# Mutating a minibinder against a dinitrogenase cofactor biosynthesis protein

The target is a dinitrogenase iron-molybdenum cofactor biosynthesis domain-containing protein from Bacillota.

Target sequence: MTKKIAIPTNGEALDPHFGRALEFTVFEIEGNEAHKAEVLSTLNLQHQHEGLASMFKSKGIEALVCGGIGGGMINALTAAGMEIVNGASGNVVDVANAYAQGNLVTKEAVCHEHGDECHHHG

Starting binder: MNEWELFIIQLKELVFLPKKERIIQSRKLSKEFKRLLKKGEPSQEETQIMYRLVEKMEQDPELNENFKEFRDAFYDYVD

Predicted structure:
Amino acid sequence: MTKKIAIPTNGEALDPHFGRALEFTVFEIEGNEAHKAEVLSTLNLQHQHEGLASMFKSKGIEALVCGGIGGGMINALTAAGMEIVNGASGNVVDVANAYAQGNLVTKEAVCHEHGDECHHHG
Amino acid sequence: MNEWELFIIQLKELVFLPKKERIIQSRKLSKEFKRLLKKGEPSQEETQIMYRLVEKMEQDPELNENFKEFRDAFYDYVD
Repeated sequence: MTKKIAIPTNGEALDPHFGRALEFTVFEIEGNEAHKAEVLSTLNLQHQHEGLASMFKSKGIEALVCGGIGGGMINALTAAGMEIVNGASGNVVDVANAYAQGNLVTKEAVCHEHGDECHHHG
Repeated sequence: MNEWELFIIQLKELVFLPKKERIIQSRKLSKEFKRLLKKGEPSQEETQIMYRLVEKMEQDPELNENFKEFRDAFYDYVD
């Protein structure tokens, strides 16, 4: 059984703006490998929290791996039962592979020298 | 009229203020936005109305600079 994740995408890079992203790249995680499954167009879904949550759920997406994400978007995605890993950046494929391997470094993990919480995310 | 409807009216009026007053009002709206969020989230319809207003203001470079305090608070919520 594979886990599906989605990453907001701008070209080859993670789009740091979740709600404005025009595309999400879906990866299937199998063991320590991430396999690109599809690219979802989110044109006309910008900042539509419930609409995005419904679409991701209908695609069987279990987690969102992203950079920045707003409080309202967090609320909608978590209410729909999805996990959020925020604070990532870089090449989308590299992020997906790092996630699959348990090696993903995020802003939350490194925002303070001793790992203190930067701010609360849902 | 609920508080989010009143807030949206104040946001719409921002474009008609002189530059100095827009910057001051943007700071006030940023604080008011955060205060209202603690009491309850805007509806999806209210959120989309605000997003379209912000998007329109972003298209004008002078307005975009003048309202950045509110814009940043807004995206911290909706993005």

All structures and outcomes here are computed rather than measured, with each effect judged by comparing predicted interfaces.

## Helix 3 and the loop before it

Round 1 puts glutamate in place of the binder's Gln44, a helix 3 residue resting against target Gln48. The predicted outcome for engagement of the target is essentially no change, so the baseline, the best design so far, keeps glutamine. The glutamate hydrogen bonds to the backbone of target His49 and binder Glu41 settles against target Asn75, but binder Gln48 loses its bond to the backbone of target Gln46. These shifts may cancel.

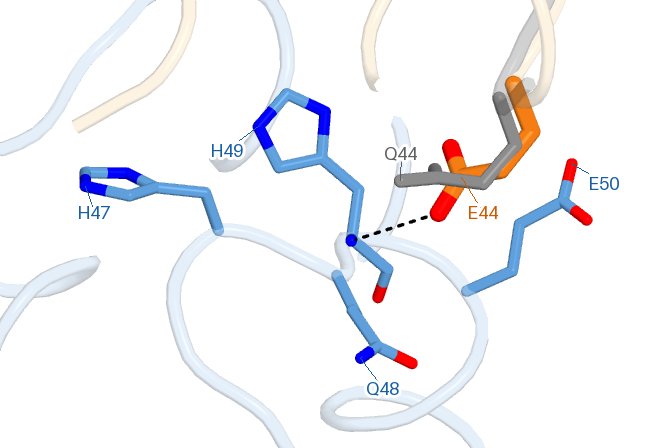
Glutamate (orange) in place of Gln44 (gray), with target His47, Gln48, His49 and Glu50 in blue. These views use one predicted model apiece and draw its polar contacts as dashes; the discussion ignores those that don't recur across predictions.

Round 2 puts asparagine in place of Glu41, a loop residue that hydrogen bonds to target Asn75. The likely effect is that binding gets weaker. The variant cannot be placed reliably on the target, which leaves the cause open.

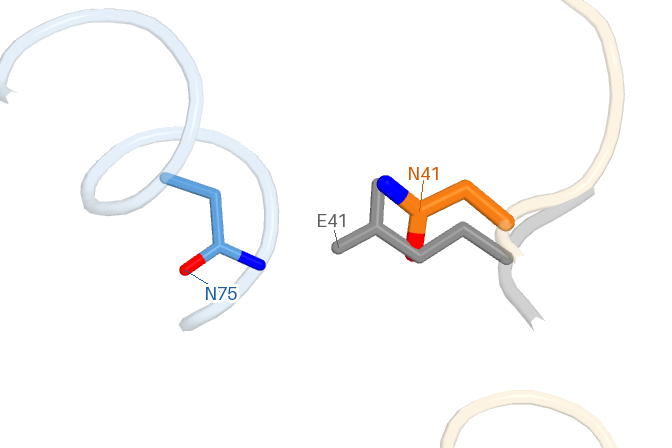
Asparagine in place of Glu41, beside target Asn75.

## The end of helix 4

Round 3 puts asparagine in place of Tyr75, which lies against target Arg20 and His47. The predicted effect on binding, judged against the baseline, is a reduction. No trustworthy arrangement emerges, but a small polar amide probably cannot cover the surface that the ring does.

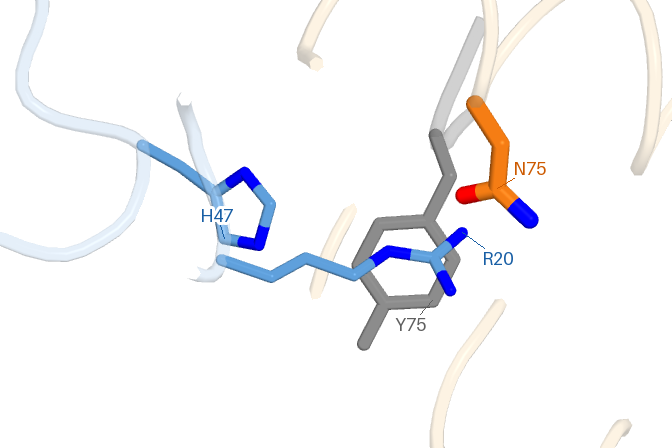
Asparagine in place of Tyr75, with target Arg20 and His47.

Round 4 puts alanine in place of Val78, which touches target His47 and hydrogen bonds through its backbone to His47 and His49. The computed outcome is an improvement, and Ala78 joins the baseline. Those contacts all persist, while binder Tyr77 eases off target Gly71. The contacts do not explain the gain, though alanine may fit a tight helical site better than branched valine.

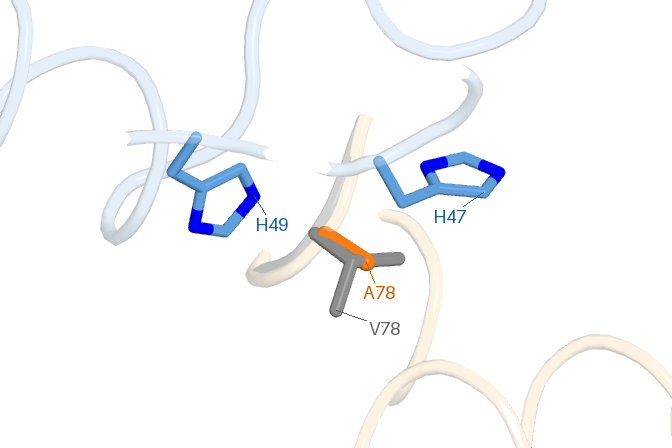
Alanine in place of Val78, with target His47 and His49.

Round 5 puts glutamine in place of Tyr77, which rests on target His49 and Gly72 and bonds backbone to backbone with Gly71 and Gly72. Binding is expected to get much weaker. The binder's placement becomes uncertain. Glycines leave the target's main chain exposed, and a flat ring plausibly suits that surface better than a flexible amide.

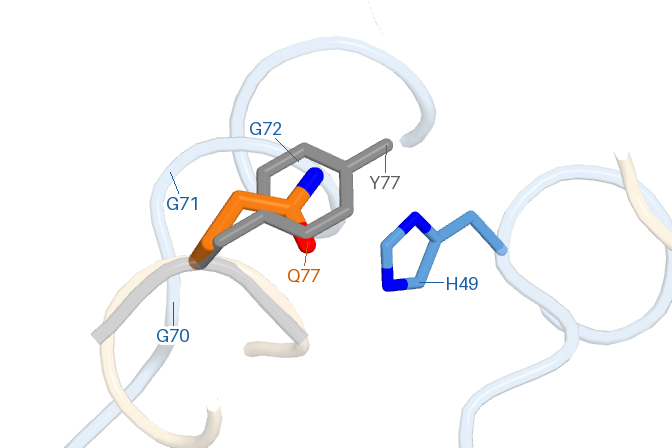
Glutamine in place of Tyr77, laid onto the earlier design's pose, with target His49 and Gly70 to Gly72.

## Around the target's His47 loop and Asn75

Round 6 puts aspartate in place of Gln44, which in this baseline touches target Gln48 and bonds to the backbone of target His47. The modelled effect on binding is neutral, and glutamine stays. Aspartate bonds to the target backbone at His49, Glu50 and Gly51, perhaps offset by binder Gln48 again losing its bond to target Gln46.

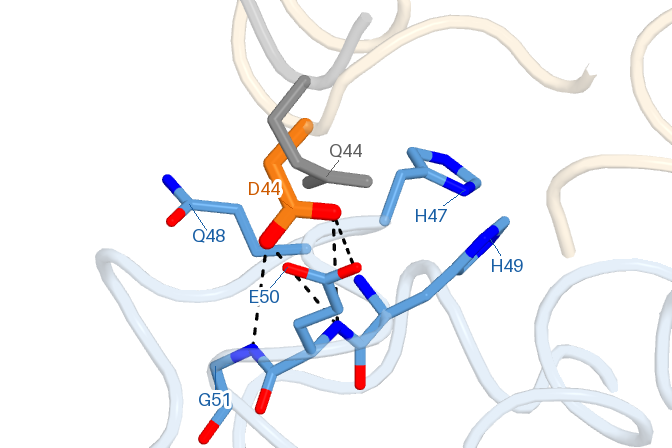
Aspartate in place of Gln44, with target His47 to Gly51.

Round 7 puts valine in place of Tyr75, the ring against target Arg20 and His47. The predicted outcome for engagement is a loss. The geometry is unresolved, but hydrophobicity without the ring's reach seems insufficient.

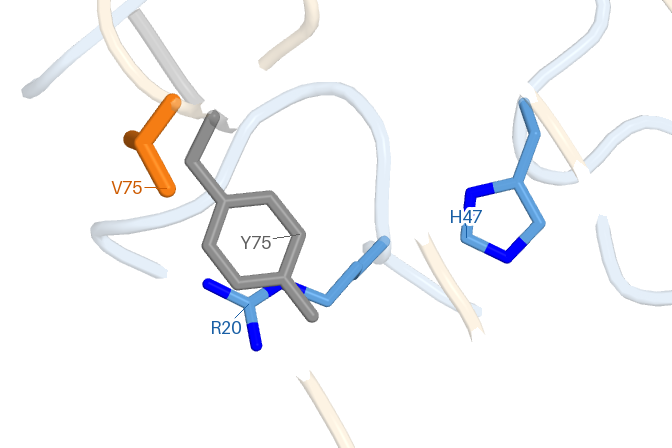
Valine in place of Tyr75, with target Arg20 and His47.

Round 8 puts valine in place of Glu41, the hydrogen bond partner of target Asn75. Predicted binding gets neither stronger nor weaker, so glutamate stays. Valine makes no lasting target contact, which suggests that the bond is dispensable and that asparagine's earlier cost has some other source.

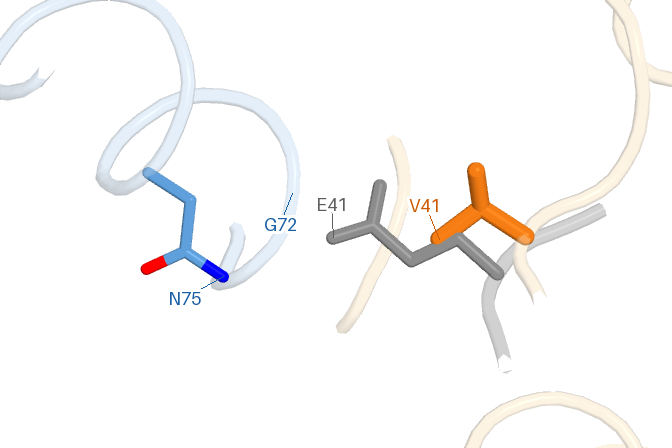
Valine in place of Glu41, with target Gly72 and Asn75.

## Along helix 3

Round 9 puts leucine in place of the binder's Thr47, which only grazes target His47. The computed effect on binding is an improvement, and Leu47 is carried forward. Leucine lies against target His47 and His49, and binder Tyr77 regains its packing with target Gly71. The longer nonpolar side chain probably reaches ring surfaces that threonine leaves uncovered.

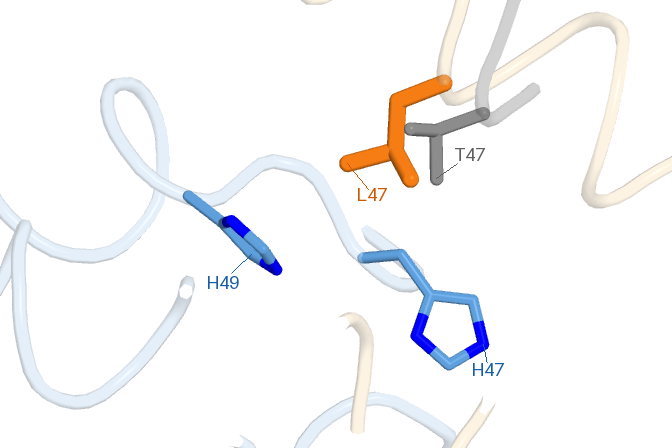
Leucine in place of Thr47, with target His47 and His49.

Round 10 puts serine in place of Glu58, which sits just within reach of target Arg20. The modelled outcome for engagement is a loss. Serine has no persistent contact with the target. Opposite charges attract at a distance, so the glutamate may contribute more than its slight contact suggests.

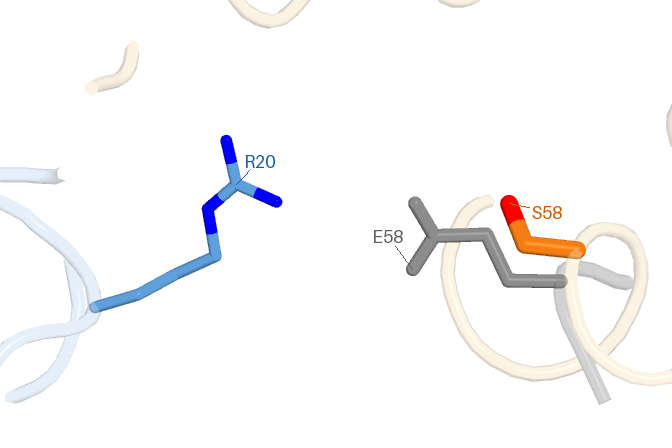
Serine in place of Glu58, near target Arg20.

## Against the target's histidines

Round 11 puts leucine in place of Ala78, which touches target His47 and offers its backbone to His47 and His49. The likely effect is that binding gets far weaker. No dependable complex is predicted. With alanine ahead of valine and leucine far behind alanine, the natural inference is that bulk keeps this backbone from approaching the histidines.

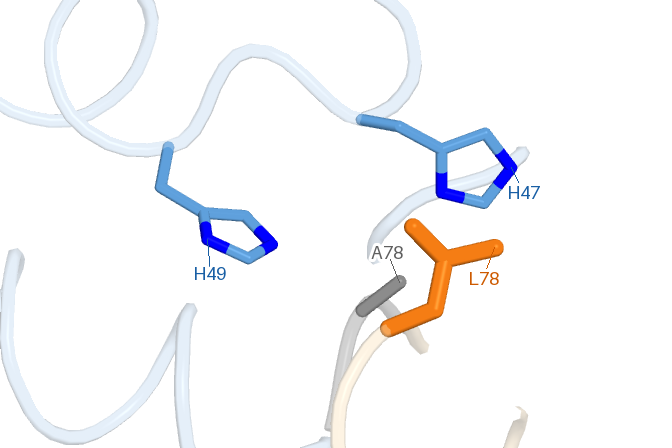
Leucine in place of Ala78, with target His47 and His49.

Round 12 puts histidine in place of Tyr51, which leans from helix 3 onto target Gln46 and His47. Against the baseline, predicted binding is reduced. The new ring still touches target His47 and adds a hydrogen bond to it, but gives up Gln46. That bond apparently cannot repay the loss of tyrosine's broader coverage.

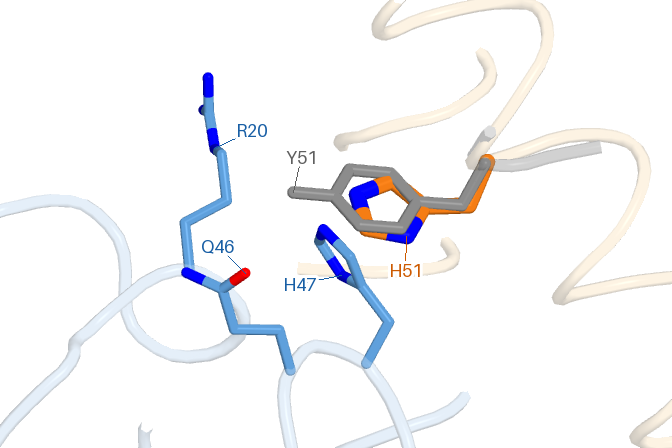
Histidine in place of Tyr51, with target Arg20, Gln46 and His47.

Round 13 puts glutamate in place of Tyr77, which covers target His49, Gly71 and Gly72 and bonds to the glycines through its backbone. The computed outcome for engagement is a large loss. As with glutamine, the binder finds no convincing position, so the missing ring is a likelier cause than the added charge.

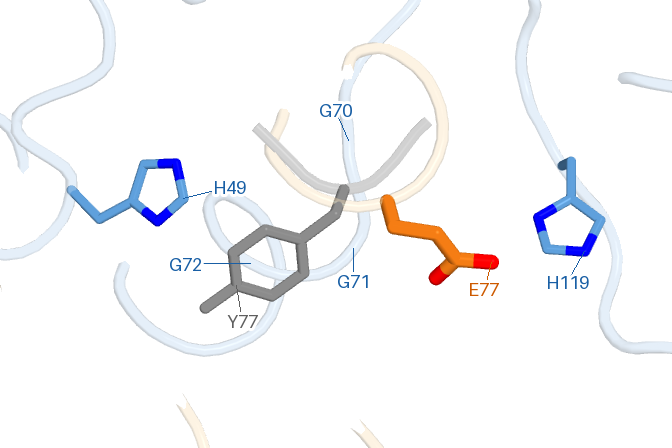
Glutamate in place of Tyr77, laid onto the earlier design's pose, with target His49, Gly70 to Gly72 and His119.

Round 14 puts serine in place of the binder's C-terminal Asp79. The aspartate touches target His17 and His47, hydrogen bonds to His17 and the backbone of Gly19 and Arg20, and forms a salt bridge with Arg20. Binding is expected to get much weaker. The variant's placement is unreliable, but serine presumably lacks the charge and reach to sustain this network.

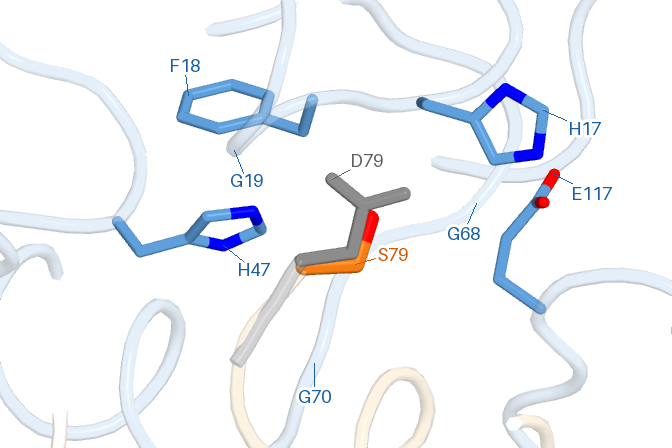
Serine in place of Asp79, with target residues including His17, Phe18, Gly19 and His47.

## Facing target Gln48

Round 15 returns to aspartate in place of Gln44, which still touches target Gln48 and bonds to the backbone of target His47. The predicted effect on binding is an improvement, and Asp44 enters the baseline. Aspartate again bonds to the target backbone from His49 to Gly51. It now also touches target Glu50 and bonds through its own backbone to target Gln48. Binder Tyr51 picks up target Arg20, while binder Gln48 loses its hold on target Gln46 and Gln48.

A short carboxylate suits the start of a helix, as at target Glu50 and Gly51, where backbone amides lack partners. Only Leu47 distinguishes this background from that of round 6, so its packing may be what lets the aspartate pay off.

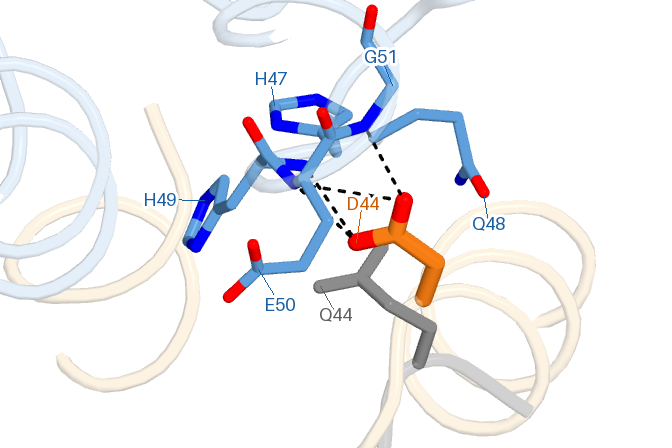
Aspartate in place of Gln44, alongside target His47 to Gly51.

Round 16 puts methionine in place of the binder's Gln48, which now only brushes the target's Gln48. The computed outcome for engagement is an improvement, and Met48 is kept. Methionine's contact is just as slight, so the contacts do not explain the gain.

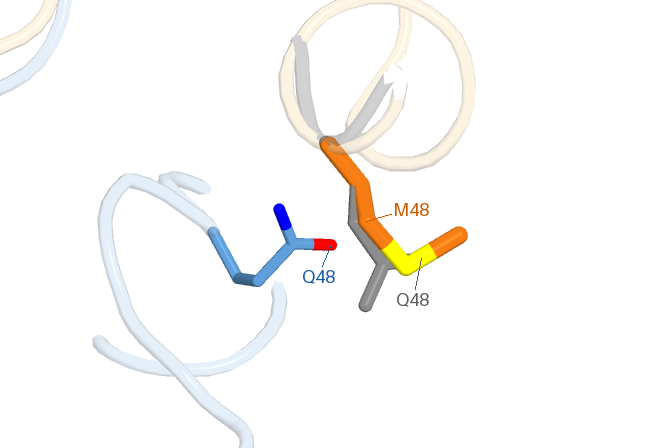
Methionine in place of binder Gln48, with target Gln48.

Round 17 puts lysine in place of Glu45, also at the fringe of target Gln48. Binding likely gets neither stronger nor weaker, and the mutation is not kept. Lysine remains equally peripheral, which probably explains why reversing the charge matters so little.

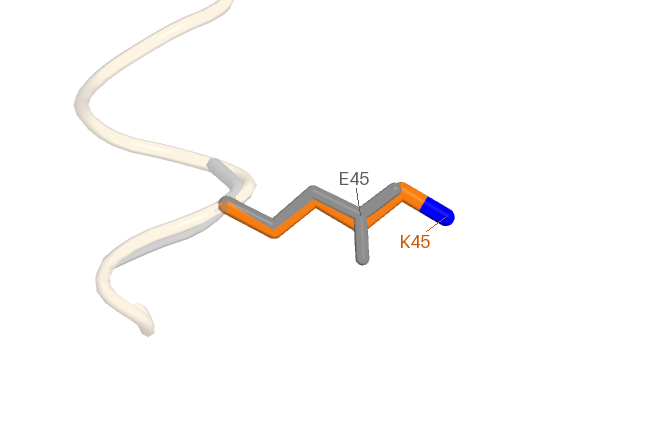
Lysine in place of Glu45, with no target residue close enough to draw.

## Across helices 3 and 4

Round 18 puts isoleucine in place of Tyr75, still seated on target Arg20 and His47. The modelled effect on binding is a reduction. Isoleucine merely skims target Arg20 and Gly70, and the arginine's salt bridge moves from binder Asp79 to Glu58. As asparagine and valine also suggest, the ring seems to supply packing that smaller side chains cannot, and it may help orient the arginine.

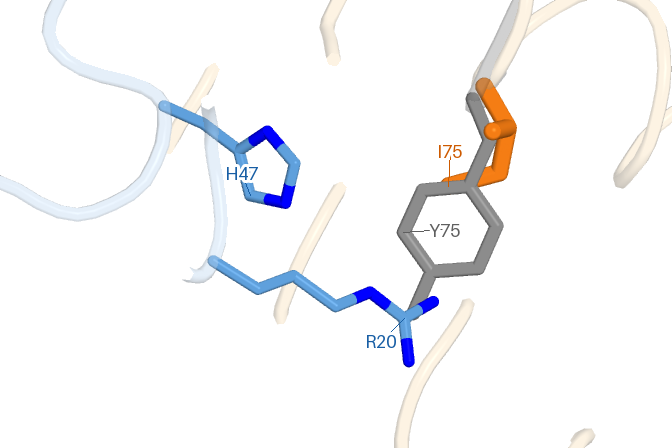
Isoleucine in place of Tyr75, with target Arg20 and His47.

Round 19 puts tyrosine in place of Met57, which has no consistent target contact. The predicted outcome for engagement is about unchanged, and methionine stays. Tyrosine finds no partner on the target either, presumably because the position lies outside the interface.

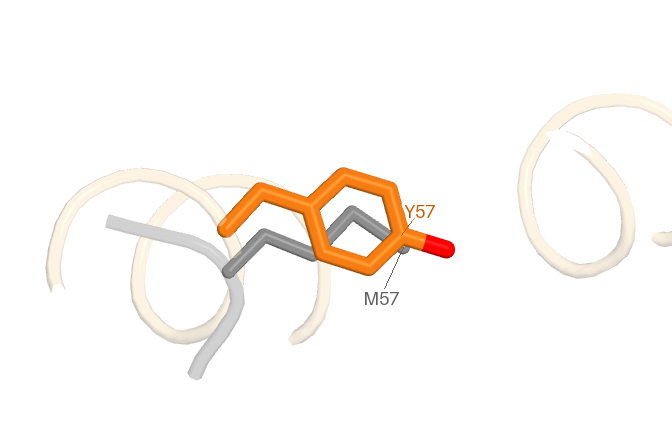
Tyrosine in place of Met57, with no target residue close enough to draw.

## The whole interface

The best design carries aspartate in place of Gln44, leucine in place of Thr47, methionine in place of Gln48 and alanine in place of Val78. Its interface is modelled with confidence, and its predicted binding is far better than that of the starting design.

Final binder: MNEWELFIIQLKELVFLPKKERIIQSRKLSKEFKRLLKKGEPSDEELMIMYRLVEKMEQDPELNENFKEFRDAFYDYAD

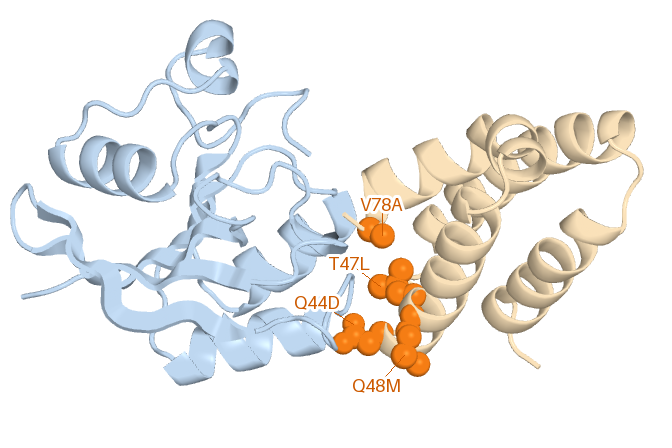
The final complex, with the target pale blue, the binder pale orange and the side chains that differ from the start as orange spheres.

The predictions favor a binder whose C-terminal backbone lies close against target Gly19, His47, His49, Gly71 and Gly72. That stretch does best with an aromatic ring at 77, a small residue at 78 and aspartate at 79, facing target His17 and Arg20. Around target His47, they favor broad packing from Leu47, Tyr51 and Tyr75, joined by the untested Phe74. With Leu47 present, they prefer aspartate at 44 against the target backbone from His49 to Gly51. Glu58 appears worth keeping near target Arg20, and Met48 helps for no evident reason.

The largest predicted losses come from replacing binder Tyr77 with a flexible polar side chain, crowding position 78, or removing the side-chain carboxylate at 79. Smaller residues at 51 and 75 are also best avoided. Binder positions 45 and 57 tolerate the mutations tried, while 41 accepts valine but not asparagine.